How does a binder hold a surface where greasy side chains, exposed backbone and charged groups lie side by side? That is the problem posed by this site on an archaeal ParE toxin, from the type II toxin-antitoxin system parDE. Burying hydrocarbon is usually favorable, but a polar group stripped of water needs a new partner. Our binder is a nanobody. Every structure and binding effect described here is a computed prediction, not an experimental result.

Target sequence: MPDERIRKVVFLDKKVEAAYLKLADATSEEQRLHSQLEEAFKELKKSNERGIKIPSKLWPKEYARLGIDNLWKYDMDNGWRLIYTLSGDKIEVMVIILEWFGHKEYAKRFGYKVG

Starting nanobody: QVQLQESGGGLVQAGGSLRLSCAASGNSISGYPMGWYRQAPGKERELVASITVFGRTNYADSVKGRFTISRDNAKNTVYLQMNSLKPEDTAVYYCAAAEGGELGRILTREEDYDYWGQGTQVTVSS

A model of the two together, with the target as the first chain:
Amino acid sequence: MPDERIRKVVFLDKKVEAAYLKLADATSEEQRLHSQLEEAFKELKKSNERGIKIPSKLWPKEYARLGIDNLWKYDMDNGWRLIYTLSGDKIEVMVIILEWFGHKEYAKRFGYKVG
Amino acid sequence: QVQLQESGGGLVQAGGSLRLSCAASGNSISGYPMGWYRQAPGKERELVASITVFGRTNYADSVKGRFTISRDNAKNTVYLQMNSLKPEDTAVYYCAAAEGGELGRILTREEDYDYWGQGTQVTVSS
């Protein structure tokens, strides 16, 4: 059965929103990231199945402290990953944008363990 | 835009319980941090409880252990379960919602909330 719920993309907070908006007026590399994020938001607005669920044992602790119970990544060009969570009801799904990382920062943030 | 309507207030004896409901319309509450405030005659309006989009809760010290805030996104409703009521809990109770932008932070200041209900009277007799 197709998911017929209305989908909205929103930012976790004003810091995340400001970080996204600043990319549009920054370096050429940052403007390309802005465009990739914009496309990711459009794709996630279409379907839940565009991303990959992250196992809870890999999460940074701050997500558990926020009360988040599902975490997803969306792979973009050049090793970038968009991190988001889903919240909703029978009618509506909120795609809540949390952060984005290049591959170096992702390893730092997501459960890399020594030993 | 969201419109909020409280219900469930009334007269109750000390030690009793009430459950307040806050029905929302115009938009889904799944994206709104929510709170309950109260105002007794001659006093400033004070925070009672708040709940984030993700379900984290915060309570005023005076109600901790007795009151429980919860949200039911499917019914578009927020609740305040009030147990072990005291005469000091007598007040008009208000439901409030914050326009998005801070979905995971506990919101405790009145100016953090953008939409308010009309209030429901709770009276606790001794």
């Amino acid at each position: 059965m197709p998911d017929e719920r209305i989908r909205k993309v929103v930012f976790l907070d004003k810091k995340v929103e400001a970080a996204y908006l600043k990319l549009a007026d920054a370096t050429s590399e940052e403007q390309r990231l802005h465009s990739q994020l914009e496309e990711a938001f459009k794709e996630l607005k279409k379907s839940n199945e565009r991303g990959i669920k992250i196992p809870s044992k890999l999460w940074p602790k701050e997500y558990a402290r926020l009360g988040i119970d599902n975490l997803w990544k969306y792979d973009m060009d050049n090793g970038w990953r968009l991190i988001y969570t889903l919240s909703g009801d029978k009618i509506e799904v909120m795609v809540i944008i949390l952060e984005w990382f290049g591959h170096k920062e992702y390893a730092k943030r997501f459960g890399y363990k020594v030993g | 835009q969201v419109q909020l309507q409280e219900s469930g207030g009334g007269l109750v004896q000390a030690g009793g319980s009430l459950r307040l409901s806050c029905a929302a319309s115009g938009n889904s509450i799944s994206g709104y941090p929510m709170g309950w405030y109260r105002q007794a005659p001659g006093k400033e309006r004070e925070l009672v409880a708040s709940i984030t989009v993700f379900g984290r809760t915060n309570y005023a010290d005076s109600v901790k252990g007795r009151f429980t805030i919860s949200r039911d996104n499917a019914k578009n409703t927020v609740y305040l379960q009030m147990n072990s009521l005291k005469p000091e809990d007598t007040a008009v109770y208000y439901c409030a919602a914050a326009e998005g932008g801070e979905l995971g932070r506990i919101l405790t200041r009145e100016e953090d909330y953008d939409y308010w209900g009309q209030g429901t009277q709770v009276t606790v007799s001794s």

Residues are numbered sequentially along each chain, without an antibody numbering scheme. Every edit is made in the nanobody, and each variant is compared with the parent, the best design so far.

What happens when p.Ser30Glu in CDR1 is combined with p.Phe54Val in CDR2? Predicted binding is greatly reduced. In the parent, Ser30 only grazes target Ser87, Gly88 and Met94, whereas Phe54 rests against target Leu12, Leu66, Gly67, Ile68, Thr85 and Ile96. The variant cannot be placed reliably. Valine may underfill that largely hydrophobic patch, and glutamate may be repelled by nearby target acids, but the two effects cannot be separated here.

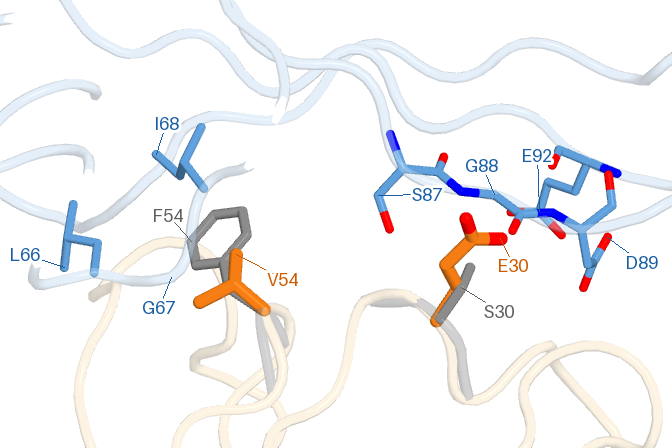
The p.Ser30Glu and p.Phe54Val variant is laid onto the parent's pose, with old side chains gray, new ones orange, and target residues including Leu66, Ile68, Asp89 and Glu92 blue. Throughout, dashed lines are the polar contacts of just the one model drawn; some don't hold up in repeat predictions, and the text doesn't count them.

How does p.Gly104Trp in CDR3 fare? It brings a large predicted loss. Gly104 lies just within reach of target Leu12 and Leu66, and with tryptophan no dependable binding pose emerges. There may be too little room for an indole, or the loop may need glycine's backbone freedom.

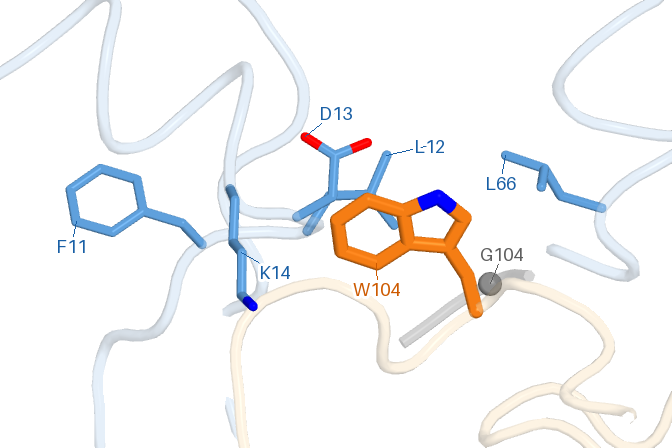
The p.Gly104Trp variant is overlaid on the parent's pose near target Leu12, Asp13 and Leu66.

What about p.Leu103Asn, next door? This is predicted to be severely damaging. Leu103 forms a backbone-to-backbone hydrogen bond with target Leu12 and nestles against target Leu12 and Ile96. Asparagine has the same backbone groups, yet the variant's placement is uncertain, suggesting that a polar amide cannot replace the hydrocarbon that seats this loop.

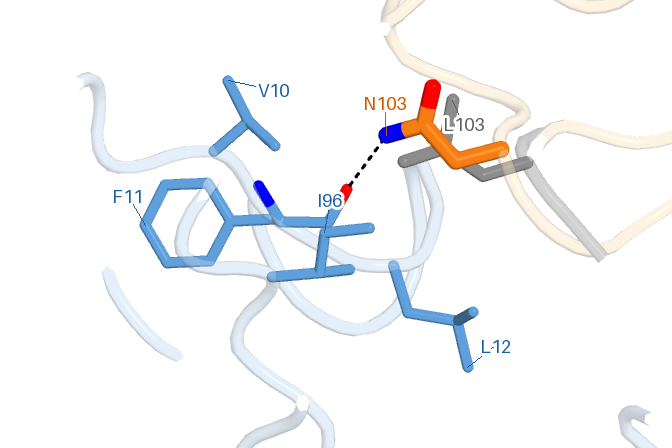
The p.Leu103Asn edit is shown with target Val10, Phe11, Leu12 and Ile96.

Does p.Arg56Thr in CDR2 alter the picture? Predicted binding is essentially unchanged, so the parent stays. Arg56 hydrogen-bonds to the backbone of target Arg65 and leans on target Leu66, while threonine bonds to the backbone of that leucine instead. Apparently the long, positive side chain is dispensable.

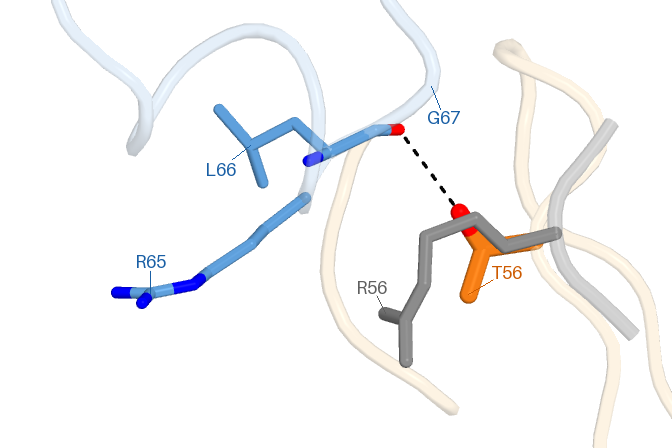
The p.Arg56Thr edit appears beside target Arg65, Leu66 and Gly67.

What should we expect of p.Ser28Asn in CDR1? It is predicted to be tolerated, with no clear advantage, and is not kept. Serine and asparagine each hydrogen-bond to target Asp89, so one small polar group seems simply to stand in for another.

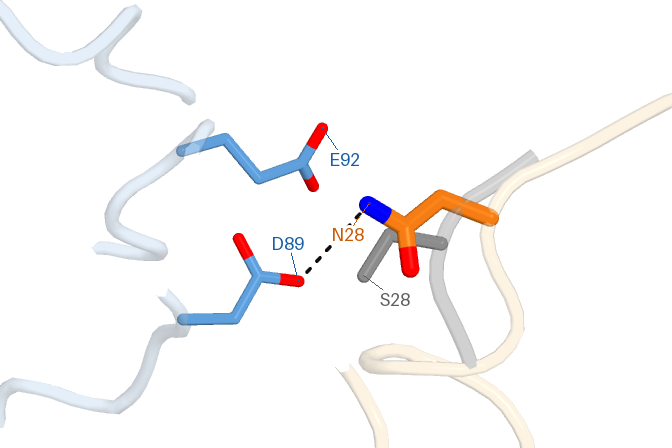
Target Asp89 and Glu92 are drawn with p.Ser28Asn.

How does p.Phe54Leu compare with the parent? Predicted binding is far weaker. Phenylalanine covers the patch around target Leu12, Ile68 and Ile96, whereas the leucine variant has no trustworthy pose. Hydrophobic character alone appears insufficient, and the ring's reach and flat shape probably matter.

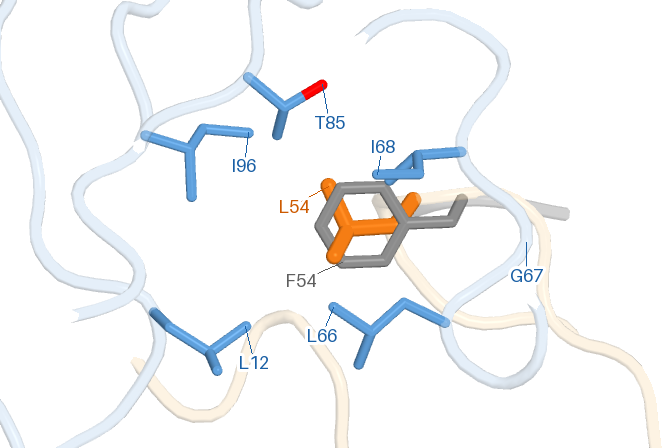
The p.Phe54Leu edit is shown among target Leu12, Leu66, Ile68, Thr85 and Ile96.

And p.Thr52Tyr, also in CDR2? It is expected to hurt badly. Thr52 makes only glancing contact with target Leu66, and the tyrosine variant cannot be positioned with confidence. The large ring may crowd the interface or disturb its own loop, since a light contact need not mean spare room.

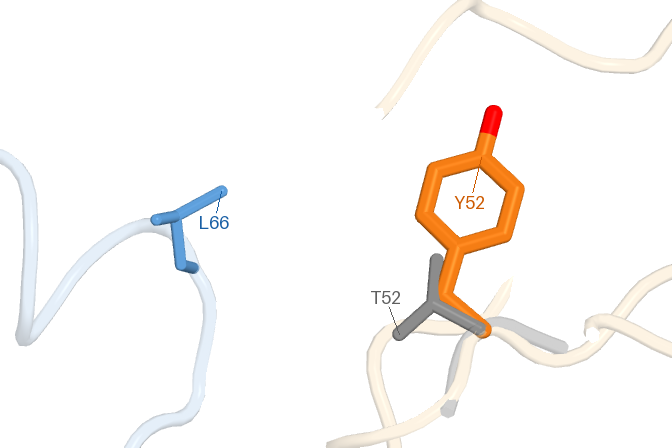
The p.Thr52Tyr variant is laid onto the parent's pose beside target Leu66.

What does p.Ser30His do in CDR1? Predicted binding is improved, and this variant becomes the parent. Where serine merely brushes the surface, histidine lies against target Gly88, Asp89, Glu92 and Met94 and hydrogen-bonds to Glu92. An imidazole offers both a flat face and a hydrogen-bond donor, which plausibly suits this acidic region.

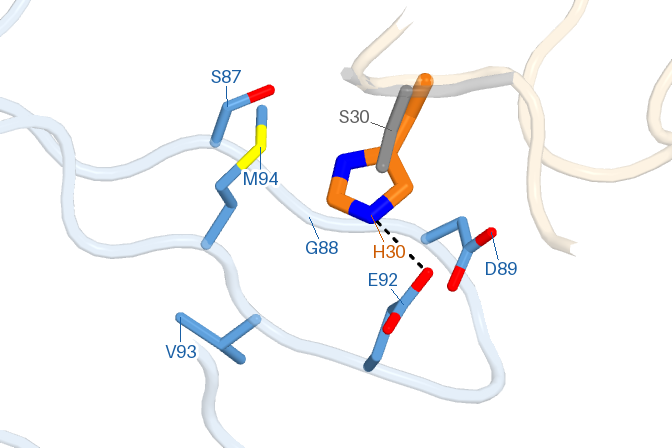
The p.Ser30His edit appears with target Gly88, Asp89, Glu92 and Met94.

With His30 in place, what comes of p.Phe54Trp? The result is a large predicted loss. Like phenylalanine in this parent, tryptophan touches target Leu12, Gly67, Ile68 and Ile96, but it trades target Thr85 for Leu66. That exchange hardly explains so large an effect, though the bigger ring may fit with strain.

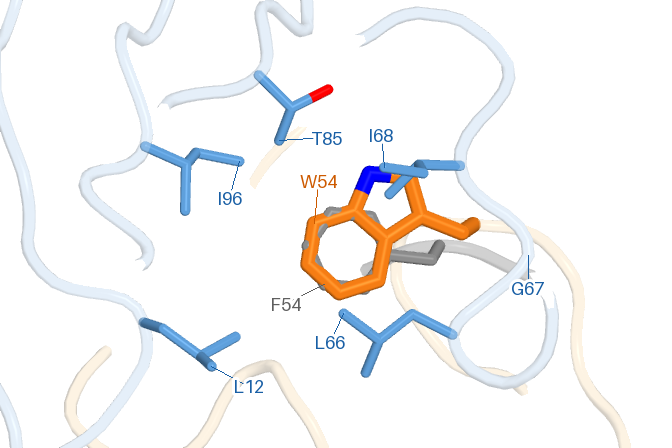
Target Leu12, Leu66, Ile68, Thr85 and Ile96 are drawn around p.Phe54Trp.

Which way does p.Glu102Gln in CDR3 go? Predicted binding is sharply reduced. Glu102 presses against target Asp13 despite their shared negative charge, so a neutral amide might look like a relief. Yet glutamine only skims target Leu12, Asp13 and Lys14, and binder Ser28 loses its contact with target Glu92. Perhaps glutamate's contribution to seating the nanobody outweighs the repulsion.

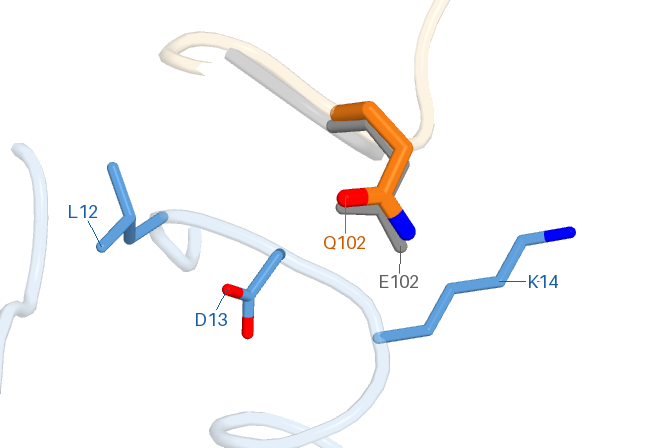
The p.Glu102Gln edit is shown beside target Leu12, Asp13 and Lys14.

What follows from p.Arg56Ile in CDR2? There is a predicted gain, and the edit is carried forward. Isoleucine gives up arginine's hydrogen bond to the backbone of target Arg65, keeps contact with target Leu66 and adds Gly67, while binder Glu102 comes to rest against target Lys14. Since the similarly branched but polar threonine makes little difference, the benefit probably comes from added nonpolar surface.

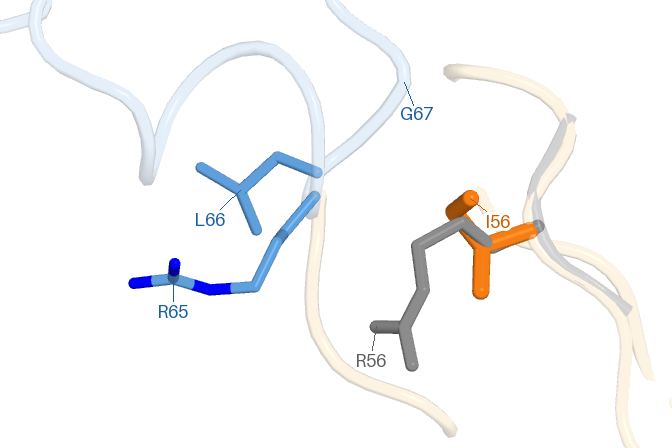
Target Arg65, Leu66 and Gly67 are drawn with p.Arg56Ile.

How do p.Ser28His and p.Gly31Gln behave together in CDR1? Predicted binding is stronger, and both pass into the parent. His28 preserves serine's hydrogen bond to target Asp89 and contact with Glu92, and also reaches target Ile91. Gln31 settles on target Met94, which glycine scarcely meets, and hydrogen-bonds to target Lys8. These additions seem to outweigh the lost packing between binder Glu102 and target Lys14, although neither edit can be credited alone.

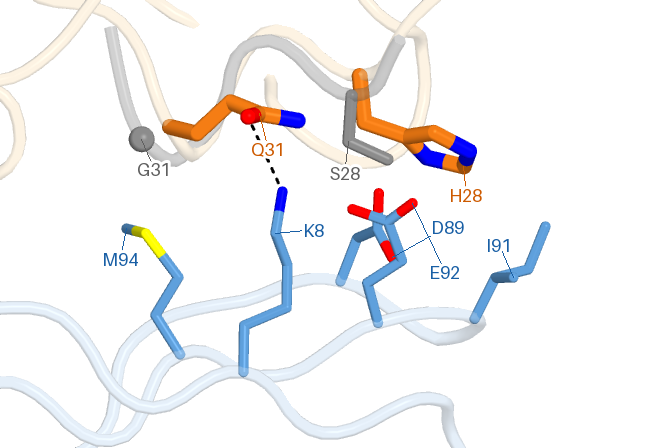
The p.Ser28His and p.Gly31Gln edits appear with target Lys8, Asp89, Ile91, Glu92 and Met94.

Where does p.His30Tyr leave us? Predicted binding is about unchanged, and histidine remains. Tyrosine reproduces its contacts, including the hydrogen bond to target Glu92, and adds target Ser87 without evident benefit. Either polar ring appears able to do this job.

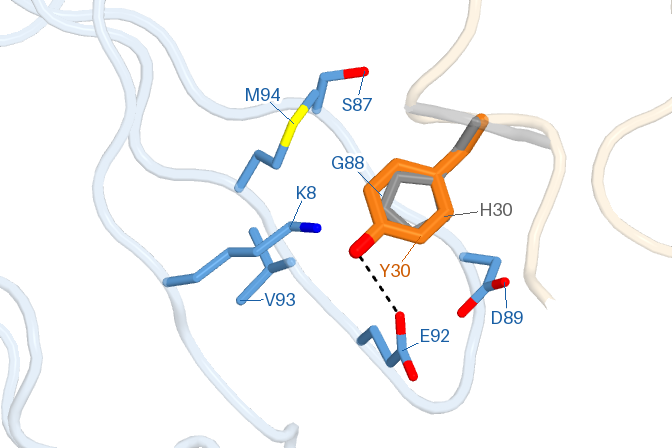
The p.His30Tyr edit is shown with target Ser87, Gly88, Asp89, Glu92 and Met94.

What is the effect of p.Phe54His? It is predicted to be highly damaging. The parent's fit against target Leu12, Gly67, Ile68, Thr85 and Ile96 gives way to an uncertain pose. Histidine is aromatic, but it is probably too polar, and perhaps too small, for this patch.

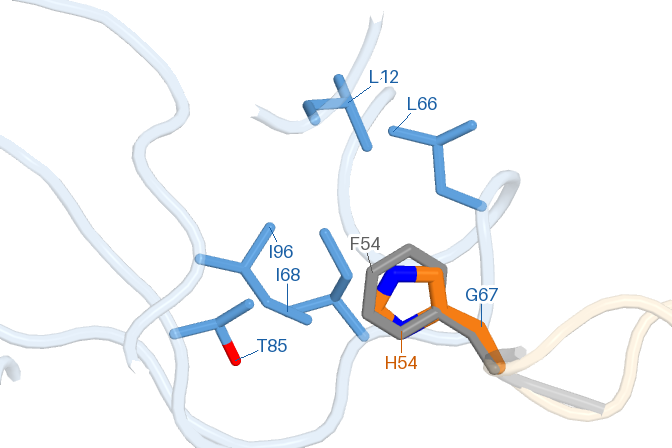
The p.Phe54His variant is overlaid on the parent's pose among target Leu12, Ile68, Thr85 and Ile96.

How about p.Gly104Leu in CDR3? Predicted binding is much weaker. Leucine makes fuller contact with target Leu12 and Leu66 than glycine does, so the contacts do not explain the result. Together with the tryptophan variant, it suggests that a bulky side chain here compromises the loop's shape or fit.

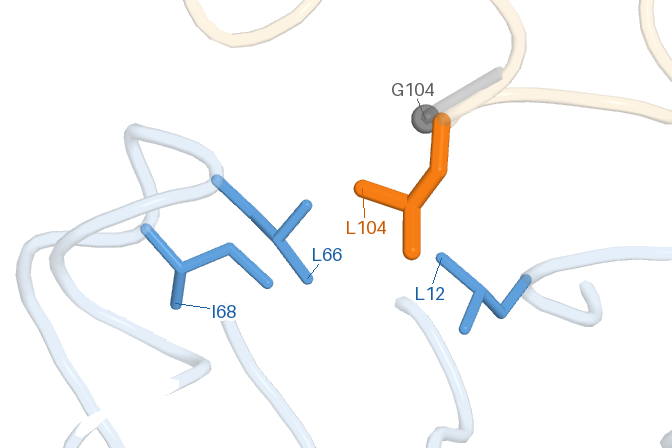
Target Leu12, Leu66 and Ile68 are drawn beside p.Gly104Leu.

What if p.Phe54Ile is paired with p.Ile56Leu in CDR2? The pair is expected to hurt greatly and is not kept. Ile54 retains target Leu12, Ile68 and Ile96 and picks up Leu66, but loses Gly67 and Thr85. Leu56 only grazes target Arg65, Leu66 and Gly67, whereas isoleucine sits against the latter two. Elsewhere, hydrogen bonds vanish between binder Gln31 and target Lys8, and from binder Gly101 and Glu102 to the backbone of target Lys14. The whole nanobody may have shifted, though we cannot assign that to either edit.

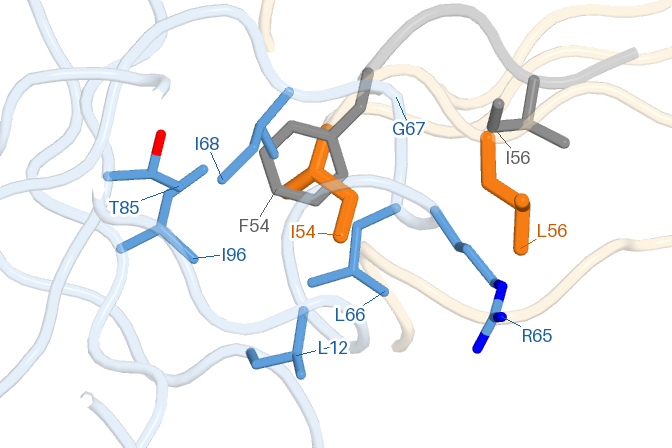
The p.Phe54Ile and p.Ile56Leu edits appear with target Leu12, Leu66, Gly67, Ile68, Thr85 and Ile96.

The best design overall carries p.Ser28His, p.Ser30His, p.Gly31Gln and p.Arg56Ile. Its predicted binding is far stronger than that of the starting nanobody, and its interface is modelled with confidence.

Final nanobody: QVQLQESGGGLVQAGGSLRLSCAASGNHIHQYPMGWYRQAPGKERELVASITVFGITNYADSVKGRFTISRDNAKNTVYLQMNSLKPEDTAVYYCAAAEGGELGRILTREEDYDYWGQGTQVTVSS

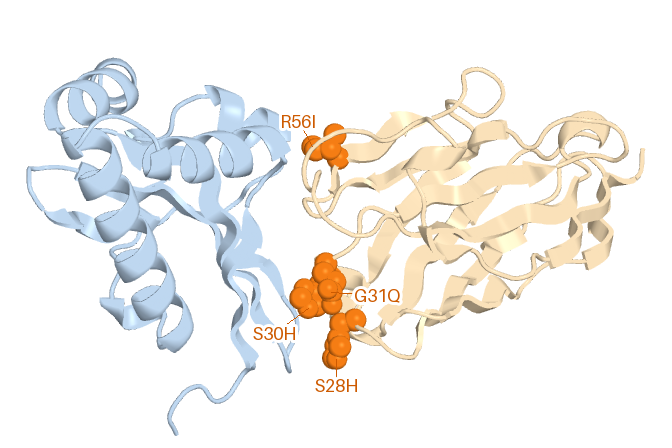
The whole final complex shows the target in pale blue and the binder in pale orange, with side chains that differ from the start as orange spheres.

So what does this target want from a binder? The predictions favor a hydrophobic center in which binder Phe54 and Leu103 share target Leu12 and Ile96, with nonpolar Ile56 alongside on target Leu66 and Gly67. In CDR3, they favor keeping Glu102 and Gly104 in a loop whose Gly101 and Leu103 pair with the backbone of target Lys14 and Leu12. In CDR1, they favor side chains that both cover surface and form hydrogen bonds: histidine or tyrosine at position 30 facing target Glu92, and His28 together with Gln31 reaching target Asp89 and Lys8.

The same predictions argue against replacing binder Phe54 with a smaller, larger or more polar residue, making position 103 polar, adding bulk at 52 or 104, or neutralizing Glu102 merely because an acid lies opposite. They favor preserving the fit at the center and extending contact around its edge.